Client: The target is a NIPSNAP domain-containing protein from Actinomycetes: MNVYLPGEGPGQKKRAGPVQEGGTLSSYMLAQLQLKYGFANLARYEAAMATVRELFESQGITLVAGTVTQVGPLYEAFNLWEIEDQGHLERALRSMMLGDPRALEAMGELDATVEHEQTRFLGSLAFAGSPNTA

The starting nanobody is: QVQLVETGGGLVQPGGSLRLSCTASGYTSIFFEMNWVRQAPGKGLEWLSGISYTGGITVYVDSVKGRFTISRDNAKNTLYLQMNSLQPDDTAVYFCARGYYYGDELIFDYWGQGTQVTVSS

In silico complex, binder last:
Amino acid sequence: MNVYLPGEGPGQKKRAGPVQEGGTLSSYMLAQLQLKYGFANLARYEAAMATVRELFESQGITLVAGTVTQVGPLYEAFNLWEIEDQGHLERALRSMMLGDPRALEAMGELDATVEHEQTRFLGSLAFAGSPNTA
Amino acid sequence: QVQLVETGGGLVQPGGSLRLSCTASGYTSIFFEMNWVRQAPGKGLEWLSGISYTGGITVYVDSVKGRFTISRDNAKNTLYLQMNSLQPDDTAVYFCARGYYYGDELIFDYWGQGTQVTVSS
């Protein structure tokens, strides 16, 4: 059963976590995914993620690294994204779903190819600097 | 395939509290929000509250603001609704639903079976 509600956006936004916001420190989103097994499934997942990357980058979210585990669990993927904060991510998701039907298509392909996902929001530690600045 | 199962309903006196749980299995991600919707006897569906994947955005219908609190624990794939100051007109079957926005519309693609909440003297 589907229920369609009048569009009223989210009421409250959340600020970035406890990471100090001074200077050049960055925020990140790390997605850990368990894919369904098989080379065909991986290819399908990769095609969907290429679309997601294009759409996120149009919203200022940069893919730092997209990886698959070489030693460890089979068909496990990690994607590291650079974001301003969680609010930036939420606005990007809403903009993508409003403006581009490819977002819905990519979401359906991820639903079909991924068994589960865990996502973490991360900040830089001072010793490490930003992955995108030398 | 996603499956959603609600628990925690029951009979409570006016002014009482209940916490509902919804356990999800299957895929979820930043693309999806979780929602609580209720249906009172003989009435249509009423959306109550939604929460973003991160938990950073929560939204409530005005009639439950200040009384109901939505939360989630992604490590357990579980959504919660804390309901305080319950009144007889809160009597309904409560559903959790996975949703996403398409344009300005919130579309629900998976629903739980619902849990009955009855507020009665």
């Amino acid at each position: 059963m589907n229920v369609y509600l009048p569009g009223e956006g989210p009421g409250q936004k959340k600020r970035a976590g406890p990471v100090q916001e001074g200077g050049t420190l960055s925020s990140y989103m790390l997605a850990q995914l368990q894919l369904k097994y098989g080379f065909a499934n991986l290819a399908r997942y990769e095609a969907a993620m290429a679309t997601v990357r294009e759409l996120f980058e149009s919203q200022g979210i940069t893919l730092v690294a997209g990886t698959v585990t070489q030693v460890g669990p089979l068909y496990e993927a990690f994607n590291l994204w650079e974001i301003e904060d969680q609010g930036h991510l939420e606005r990007a998701l809403r903009s993508m779903m409003l403006g581009d039907p490819r977002a819905l298509e990519a979401m359906g392909e991820l639903d079909a190819t991924v068994e589960h996902e865990q996502t973490r929001f991360l900040g830089s530690l001072a010793f490490a600097g930003s992955p995108n600045t030398a | 395939q996603v499956q959603l199962v609600e628990t925690g309903g029951g009979l409570v006196q006016p002014g009482g509290s209940l916490r509902l749980s919804c356990t999800a299995s299957g895929y979820t991600s930043i693309f999806f929000e979780m929602n609580w919707v209720r249906q009172a006897p003989g009435k249509g569906l009423e959306w109550l509250s939604g929460i973003s994947y991160t938990g950073g955005i929560t939204v409530y219908v005005d009639s439950v603001k200040g009384r109901f609190t939505i939360s989630r624990d992604n490590a357990k794939n579980t959504l919660y609704l804390q309901m305080n100051s319950l009144q007889p007109d809160d009597t309904a079957v409560y559903f959790c639903a996975r949703g996403y926005y398409y344009g300005d519309e919130l579309i629900f693609d998976y629903w739980g079976q619902g849990t009955q909440v009855t507020v009665s003297s």

Consultant: Every structure and every effect of a swap is inferred from computational predictions, not measured.

Client: Numbering sequentially along each chain, binder Tyr27 rests against target Leu110, Asp111, Val114 and Glu117, hydrogen-bonding to the last, while binder Asp104 grazes target Leu98. Consider Y27K with D104E. Do they raise, lower or preserve binding?

Consultant: They are predicted to preserve it, so the start remains the working design. Lys27 forms a salt bridge with target Asp111, but binder Arg98 loses its own, and target Lys36 brings a like charge nearby. Gains and losses may cancel.

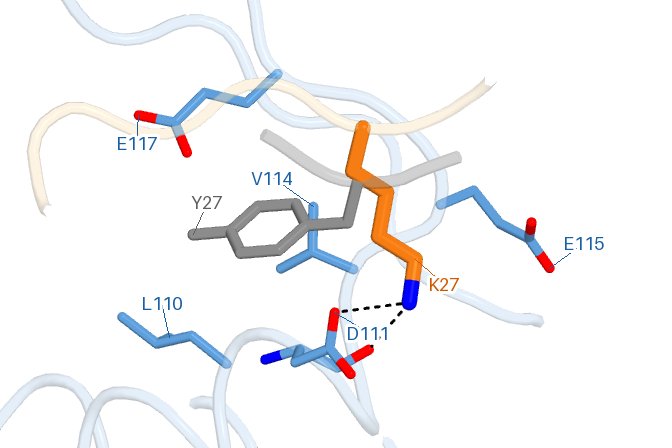
Y27K beside target Leu110, Asp111, Val114 and Glu117, with the old side chain gray, the new one orange and target residues blue. Here and below, any dashes link polar atoms that lie close in one sampled model; the description keeps to bonds found in a majority of the models.

Client: Evaluate how D104E alone, at that glancing contact with target Leu98, compares with the working design.

Consultant: It probably matches it, and is not kept. The longer Glu104 carries the same charge and still only brushes Leu98, which may be why little changes.

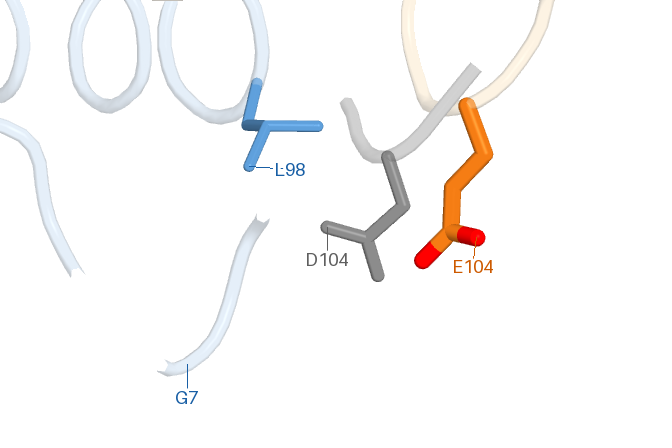
D104E with target Gly7 and Leu98.

Client: Y27T replaces the ring lying on target Leu110, Asp111, Val114 and Glu117. After that swap, how well does the nanobody bind?

Consultant: Probably about as well as before, so tyrosine stays. Thr27 makes little contact, but binder Val2 reaches target Asp111, binder Thr28 meets target Leu110, and binder Gly26 forms a backbone hydrogen bond with target Glu115. These may compensate.

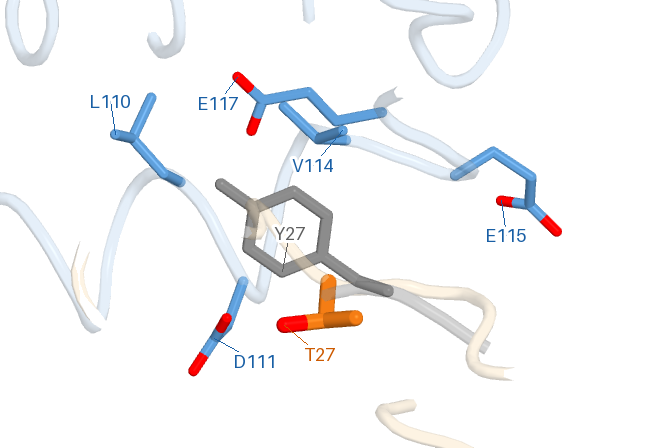
Y27T with target Leu110, Asp111, Val114 and Glu117.

Client: In the binder's CDR2 loop, Gly56 has no stable contact and Ile57 leans on target Glu90. Does G56L with I57T make the binder stickier?

Consultant: Yes, stickier by prediction, and both swaps enter the working design. Leu56 lies against Gln86 and Glu90 on a target helix, and Thr57 hydrogen-bonds to Glu90. Added packing and a hydroxyl suited to the carboxylate may outweigh the salt bridge lost between binder Glu33 and target Arg94. Neither swap can be credited alone.

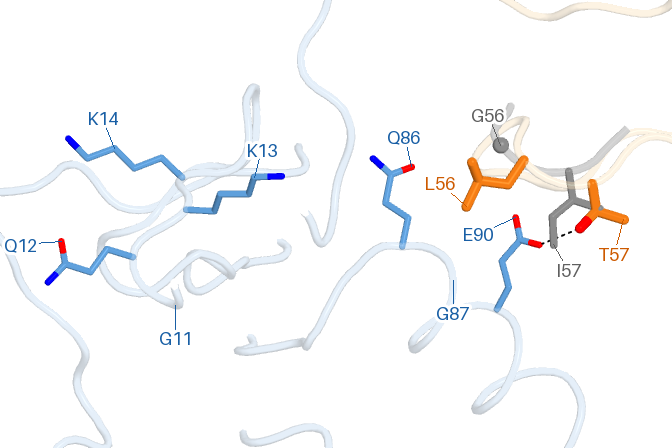
G56L and I57T with target Gln86, Gly87 and Glu90.

Client: Binder Phe32 touches target Met107, and binder Asp104 now forms a salt bridge with target Arg94. I only have budget for designs that improve binding. Does F32Y with D104E qualify?

Consultant: It qualifies; predicted binding goes up, and both are kept. Tyr32 holds Met107 and adds a hydrogen bond to target Asp111, while Glu104 gives up the bridge. D104E alone is neutral in the starting design, so the tyrosine is the likelier contributor, though the background differs.

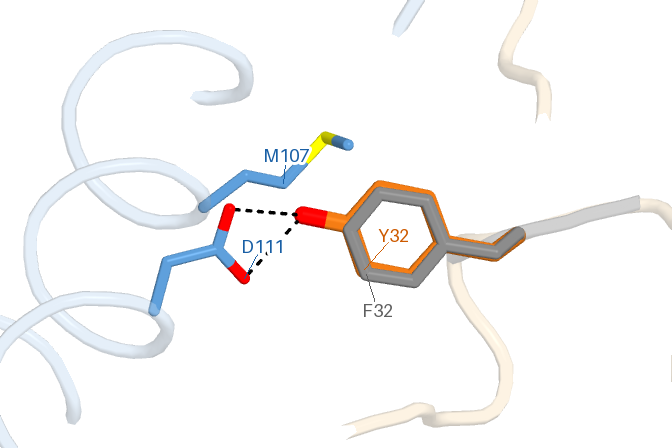
F32Y with target Met107 and Asp111.

Client: Binder Thr28 only skims target Glu117. Is T28I likely to make the binder stickier?

Consultant: Yes, likely stickier, and it joins the working design. Ile28 also just skims Glu117, so its own contacts don't explain the gain. Binder Phe31 picks up target Phe56 and Leu110, suggesting a better-seated CDR1 loop, although binder Tyr27 and Tyr32 lose their hydrogen bonds to the target.

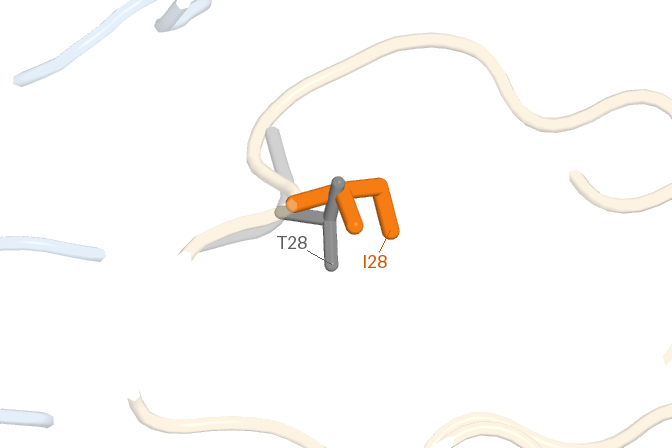
T28I, with no target residue close enough to draw.

Client: Binder Tyr27 still covers target Leu110, Asp111, Val114 and Glu117. Consider Y27D. Does it raise, lower or preserve binding?

Consultant: It lowers predicted binding sharply and is dropped. Asp27 retains only Glu117. Since lysine and threonine are tolerated in the starting design, losing the ring may matter less than placing a negative charge beside two target acids.

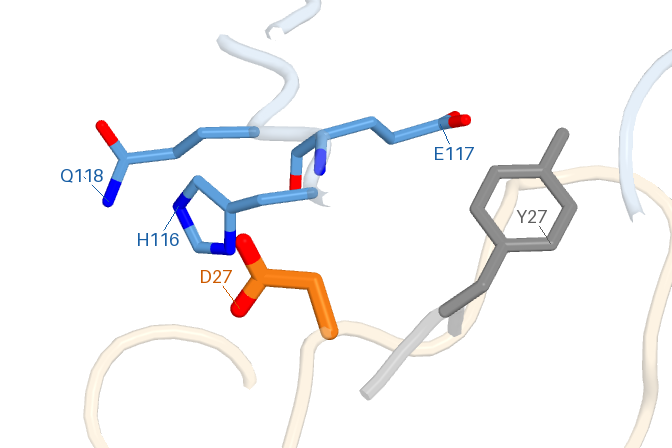
Y27D with target His116, Glu117 and Gln118, the old binder overlaid on the new pose.

Client: Binder Ile30 nestles among target Met29, Phe56, Leu89 and Leu93. Binder Thr54 contacts target Gln86, Glu90 and Phe121, hydrogen-bonding to Glu90. Evaluate I30A with T54S against the working design.

Consultant: It probably underperforms by a wide margin, so neither is kept. Ala30 hardly reaches the hydrophobic pocket, whereas Ser54 hydrogen-bonds to both Gln86 and Glu90. The emptied pocket is a plausible cause, but the swaps aren't separated.

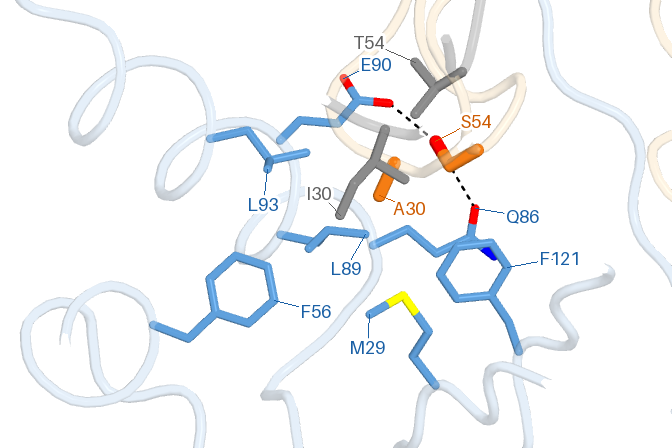
I30A and T54S with target Met29, Phe56, Gln86, Glu90 and Leu93.

Client: G26N changes a glycine at the fringe of target Glu115 and His116, and I30Y changes that same pocket isoleucine. After both, how well does the nanobody bind?

Consultant: Probably far less well, so the working design stands. Asn26 remains marginal, and Tyr30 misses target Leu89. Binder Tyr27 also slips off target Leu110 and Asp111. A bulky ring or the loss of glycine's flexibility could be displacing the loop.

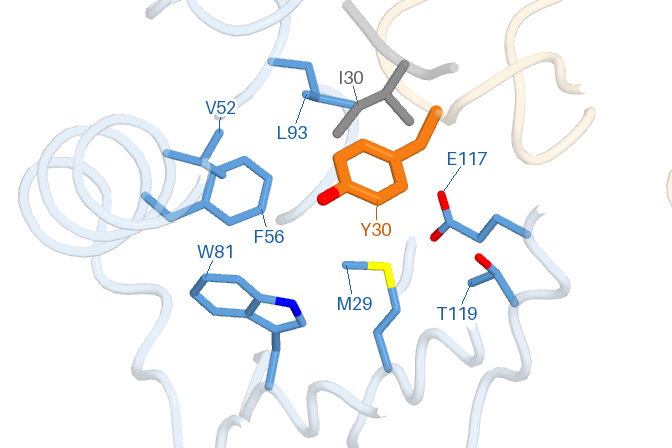
I30Y with target Met29, Val52, Phe56 and Leu93.

Client: In CDR3, binder Tyr100 lies across target Leu104 and Met107. Does Y100R make the binder stickier?

Consultant: No, it is predicted to be much less sticky, and is set aside. Arg100 keeps Met107 but loses Leu104. This nonpolar helix surface probably suits an aromatic ring better than a flexible, charged side chain.

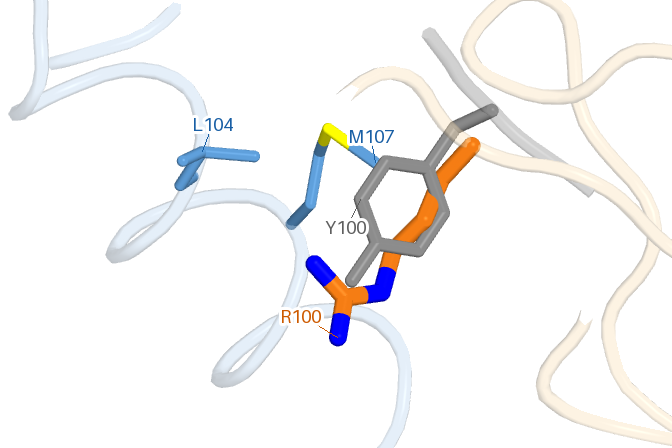
Y100R with target Leu104 and Met107, the old binder overlaid on the new pose.

Client: Binder Tyr32 sits on target Met107, and binder Tyr53 on target Thr119 and Phe121. Does Y32F with Y53F qualify for my budget?

Consultant: It doesn't; predicted binding falls steeply. Both rings keep their partners, though binder Phe31 loses target Phe56. At least one hydroxyl seems to matter, but neither hydrogen-bonds to the target in the working design, so the contacts leave the size of the drop unexplained.

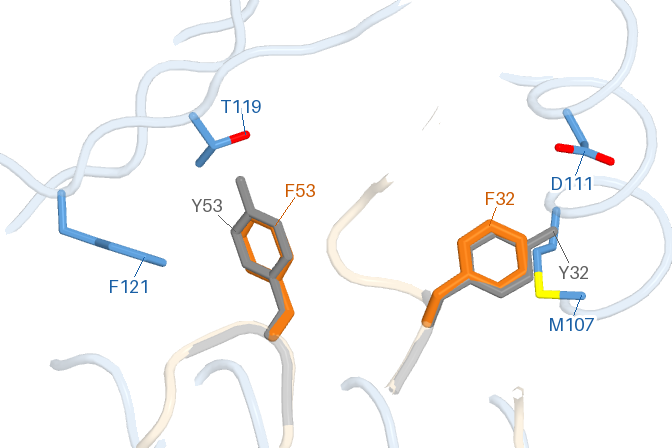
Y32F and Y53F with target Met107, Asp111, Thr119 and Phe121, the old binder overlaid on the new pose.

Client: Y53L also alters the ring on target Thr119 and Phe121, and Y101Q replaces one resting on target Arg94. Is the pair likely to make the binder stickier?

Consultant: No, likely less sticky, so both tyrosines stay. Leu53 retains its partners, while Gln101 scarcely reaches Arg94. Losing a broad aromatic surface at either position could account for it.

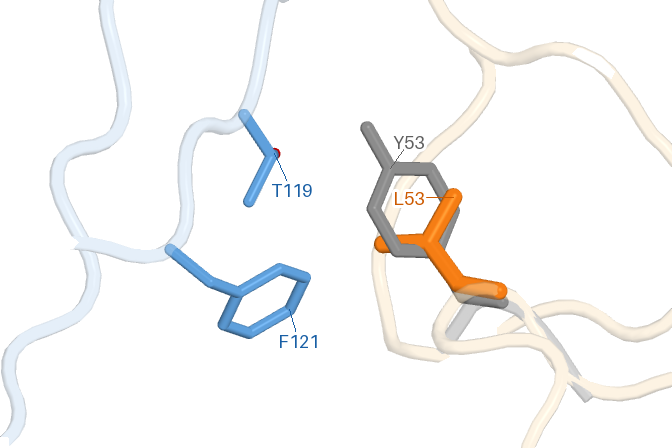
Y53L with target Thr119 and Phe121, the old binder overlaid on the new pose.

Client: Binder Tyr102 touches target Leu104. Consider Y102S. Does it raise, lower or preserve binding?

Consultant: It is expected to preserve it, and is not adopted. Ser102 only brushes target Met97 and Leu104. The ring seems dispensable, perhaps because binder Tyr100 also covers Leu104.

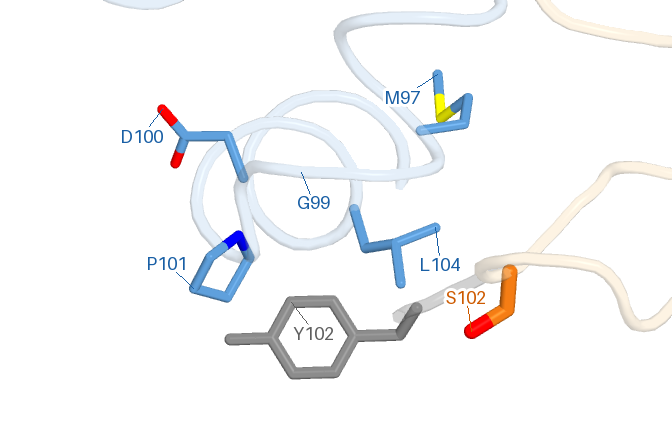
Y102S with target Met97, Pro101 and Leu104.

Client: Binder Ile30 contacts target Met29, Phe56, Leu89 and Leu93, and binder Gly55 grazes target Glu90. Evaluate I30M with G55H against the working design.

Consultant: It probably underperforms, and is not kept. Met30 misses Leu89, His55 finds no lasting partner, and binder Tyr53 loses target Phe121. The pocket may prefer isoleucine's branched shape, or histidine may disturb CDR2.

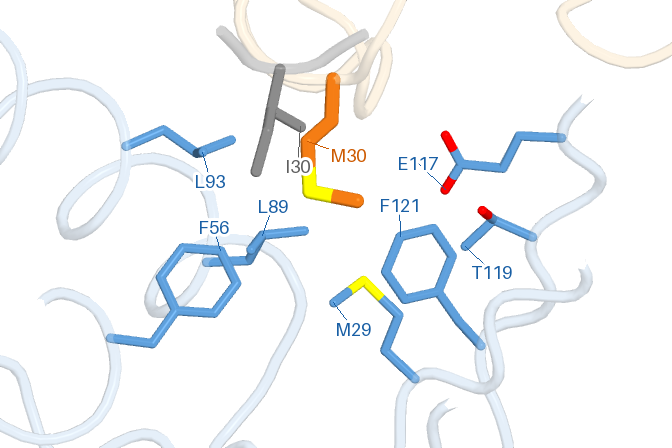
I30M with target Met29, Phe56, Leu89 and Leu93.

Client: Y27I replaces the ring on target Leu110, Asp111, Val114 and Glu117, and T54N the threonine against target Gln86, Glu90 and Phe121. After both, how well does the nanobody bind?

Consultant: Probably much less well, so neither carries forward. Ile27 keeps only the nonpolar Leu110 and Val114. Asn54 hydrogen-bonds to Gln86 and Glu90 but leaves Phe121. Reduced packing at either site may be responsible.

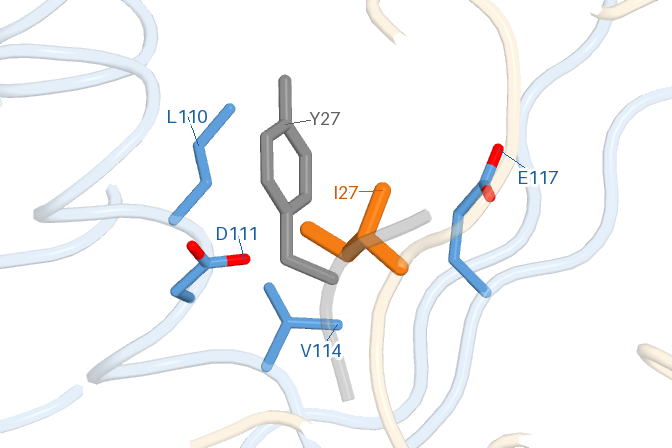
Y27I with target Leu110, Asp111, Val114 and Glu117, the old binder overlaid on the new pose.

Client: Binder Tyr100 and Tyr102 share target Leu104, and Tyr100 also meets target Met107. Does Y100R with Y102S make the binder stickier?

Consultant: No, less sticky as modelled, so the working design holds. The binder shifts on the target, with Arg100 retaining Met107 and Ser102 just grazing Leu104. Given each swap's result alone, arginine is the likely cause.

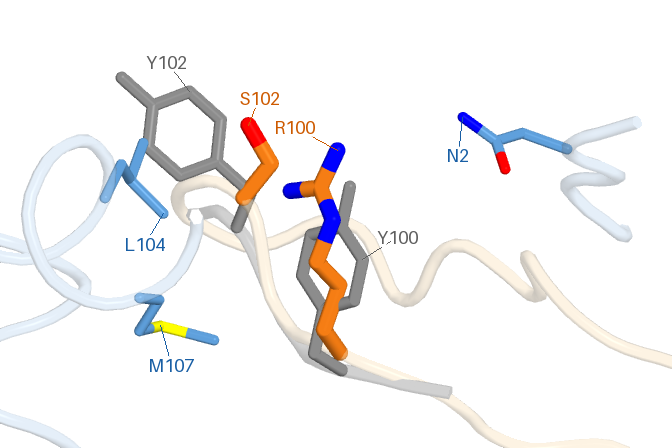
Y100R and Y102S with target Asn2, Leu104 and Met107, the old binder overlaid on the new pose.

Client: Binder Thr54 hydrogen-bonds to target Glu90 while tucked against target Gln86 and Phe121. Does T54R qualify for my budget?

Consultant: It doesn't; computed binding drops greatly. Arg54 hydrogen-bonds to Gln86 and keeps Phe121 but loses Glu90, despite their opposite charges. Binder Ile30 also loses target Leu89. The site probably favors a compact side chain.

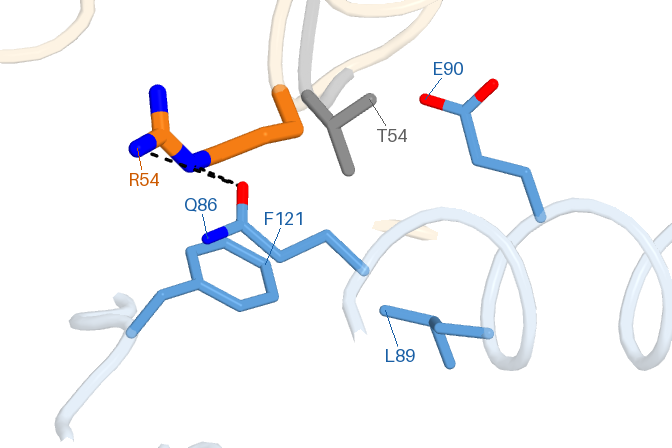
T54R with target Gln86, Leu89, Glu90 and Phe121.

Client: Which design ranks best overall?

Consultant: The one carrying T28I, F32Y, G56L, I57T and D104E. It is predicted to bind far better than the start, with a confidently modelled interface: QVQLVETGGGLVQPGGSLRLSCTASGYISIFYEMNWVRQAPGKGLEWLSGISYTGLTTVYVDSVKGRFTISRDNAKNTLYLQMNSLQPDDTAVYFCARGYYYGEELIFDYWGQGTQVTVSS

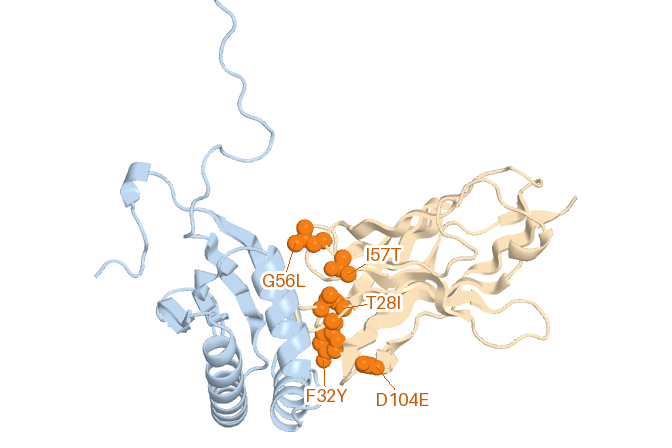
The final complex, with the target pale blue, the binder pale orange and side chains that differ from the start as orange spheres.

Client: What does this target want from a binder?

Consultant: The predictions favor a hydrophobic CDR1 core, with binder Ile30 and Phe31 against target Phe56, Leu93 and their neighbors, supported by Ile28 and Tyr32 in the same loop. In CDR2, they favor small hydroxyl side chains, Ser52, Thr54 and Thr57, around target Glu90, with binder Leu56 and Tyr53 packing alongside. In CDR3, they favor aromatic Tyr100 over target Leu104 and Met107, while binder positions 102 and 104 appear more forgiving.

They disfavor aspartate at binder position 27 and arginine at 54 or 100. Replacing binder Ile30 or Tyr53 also looks risky, though that evidence comes only from paired swaps.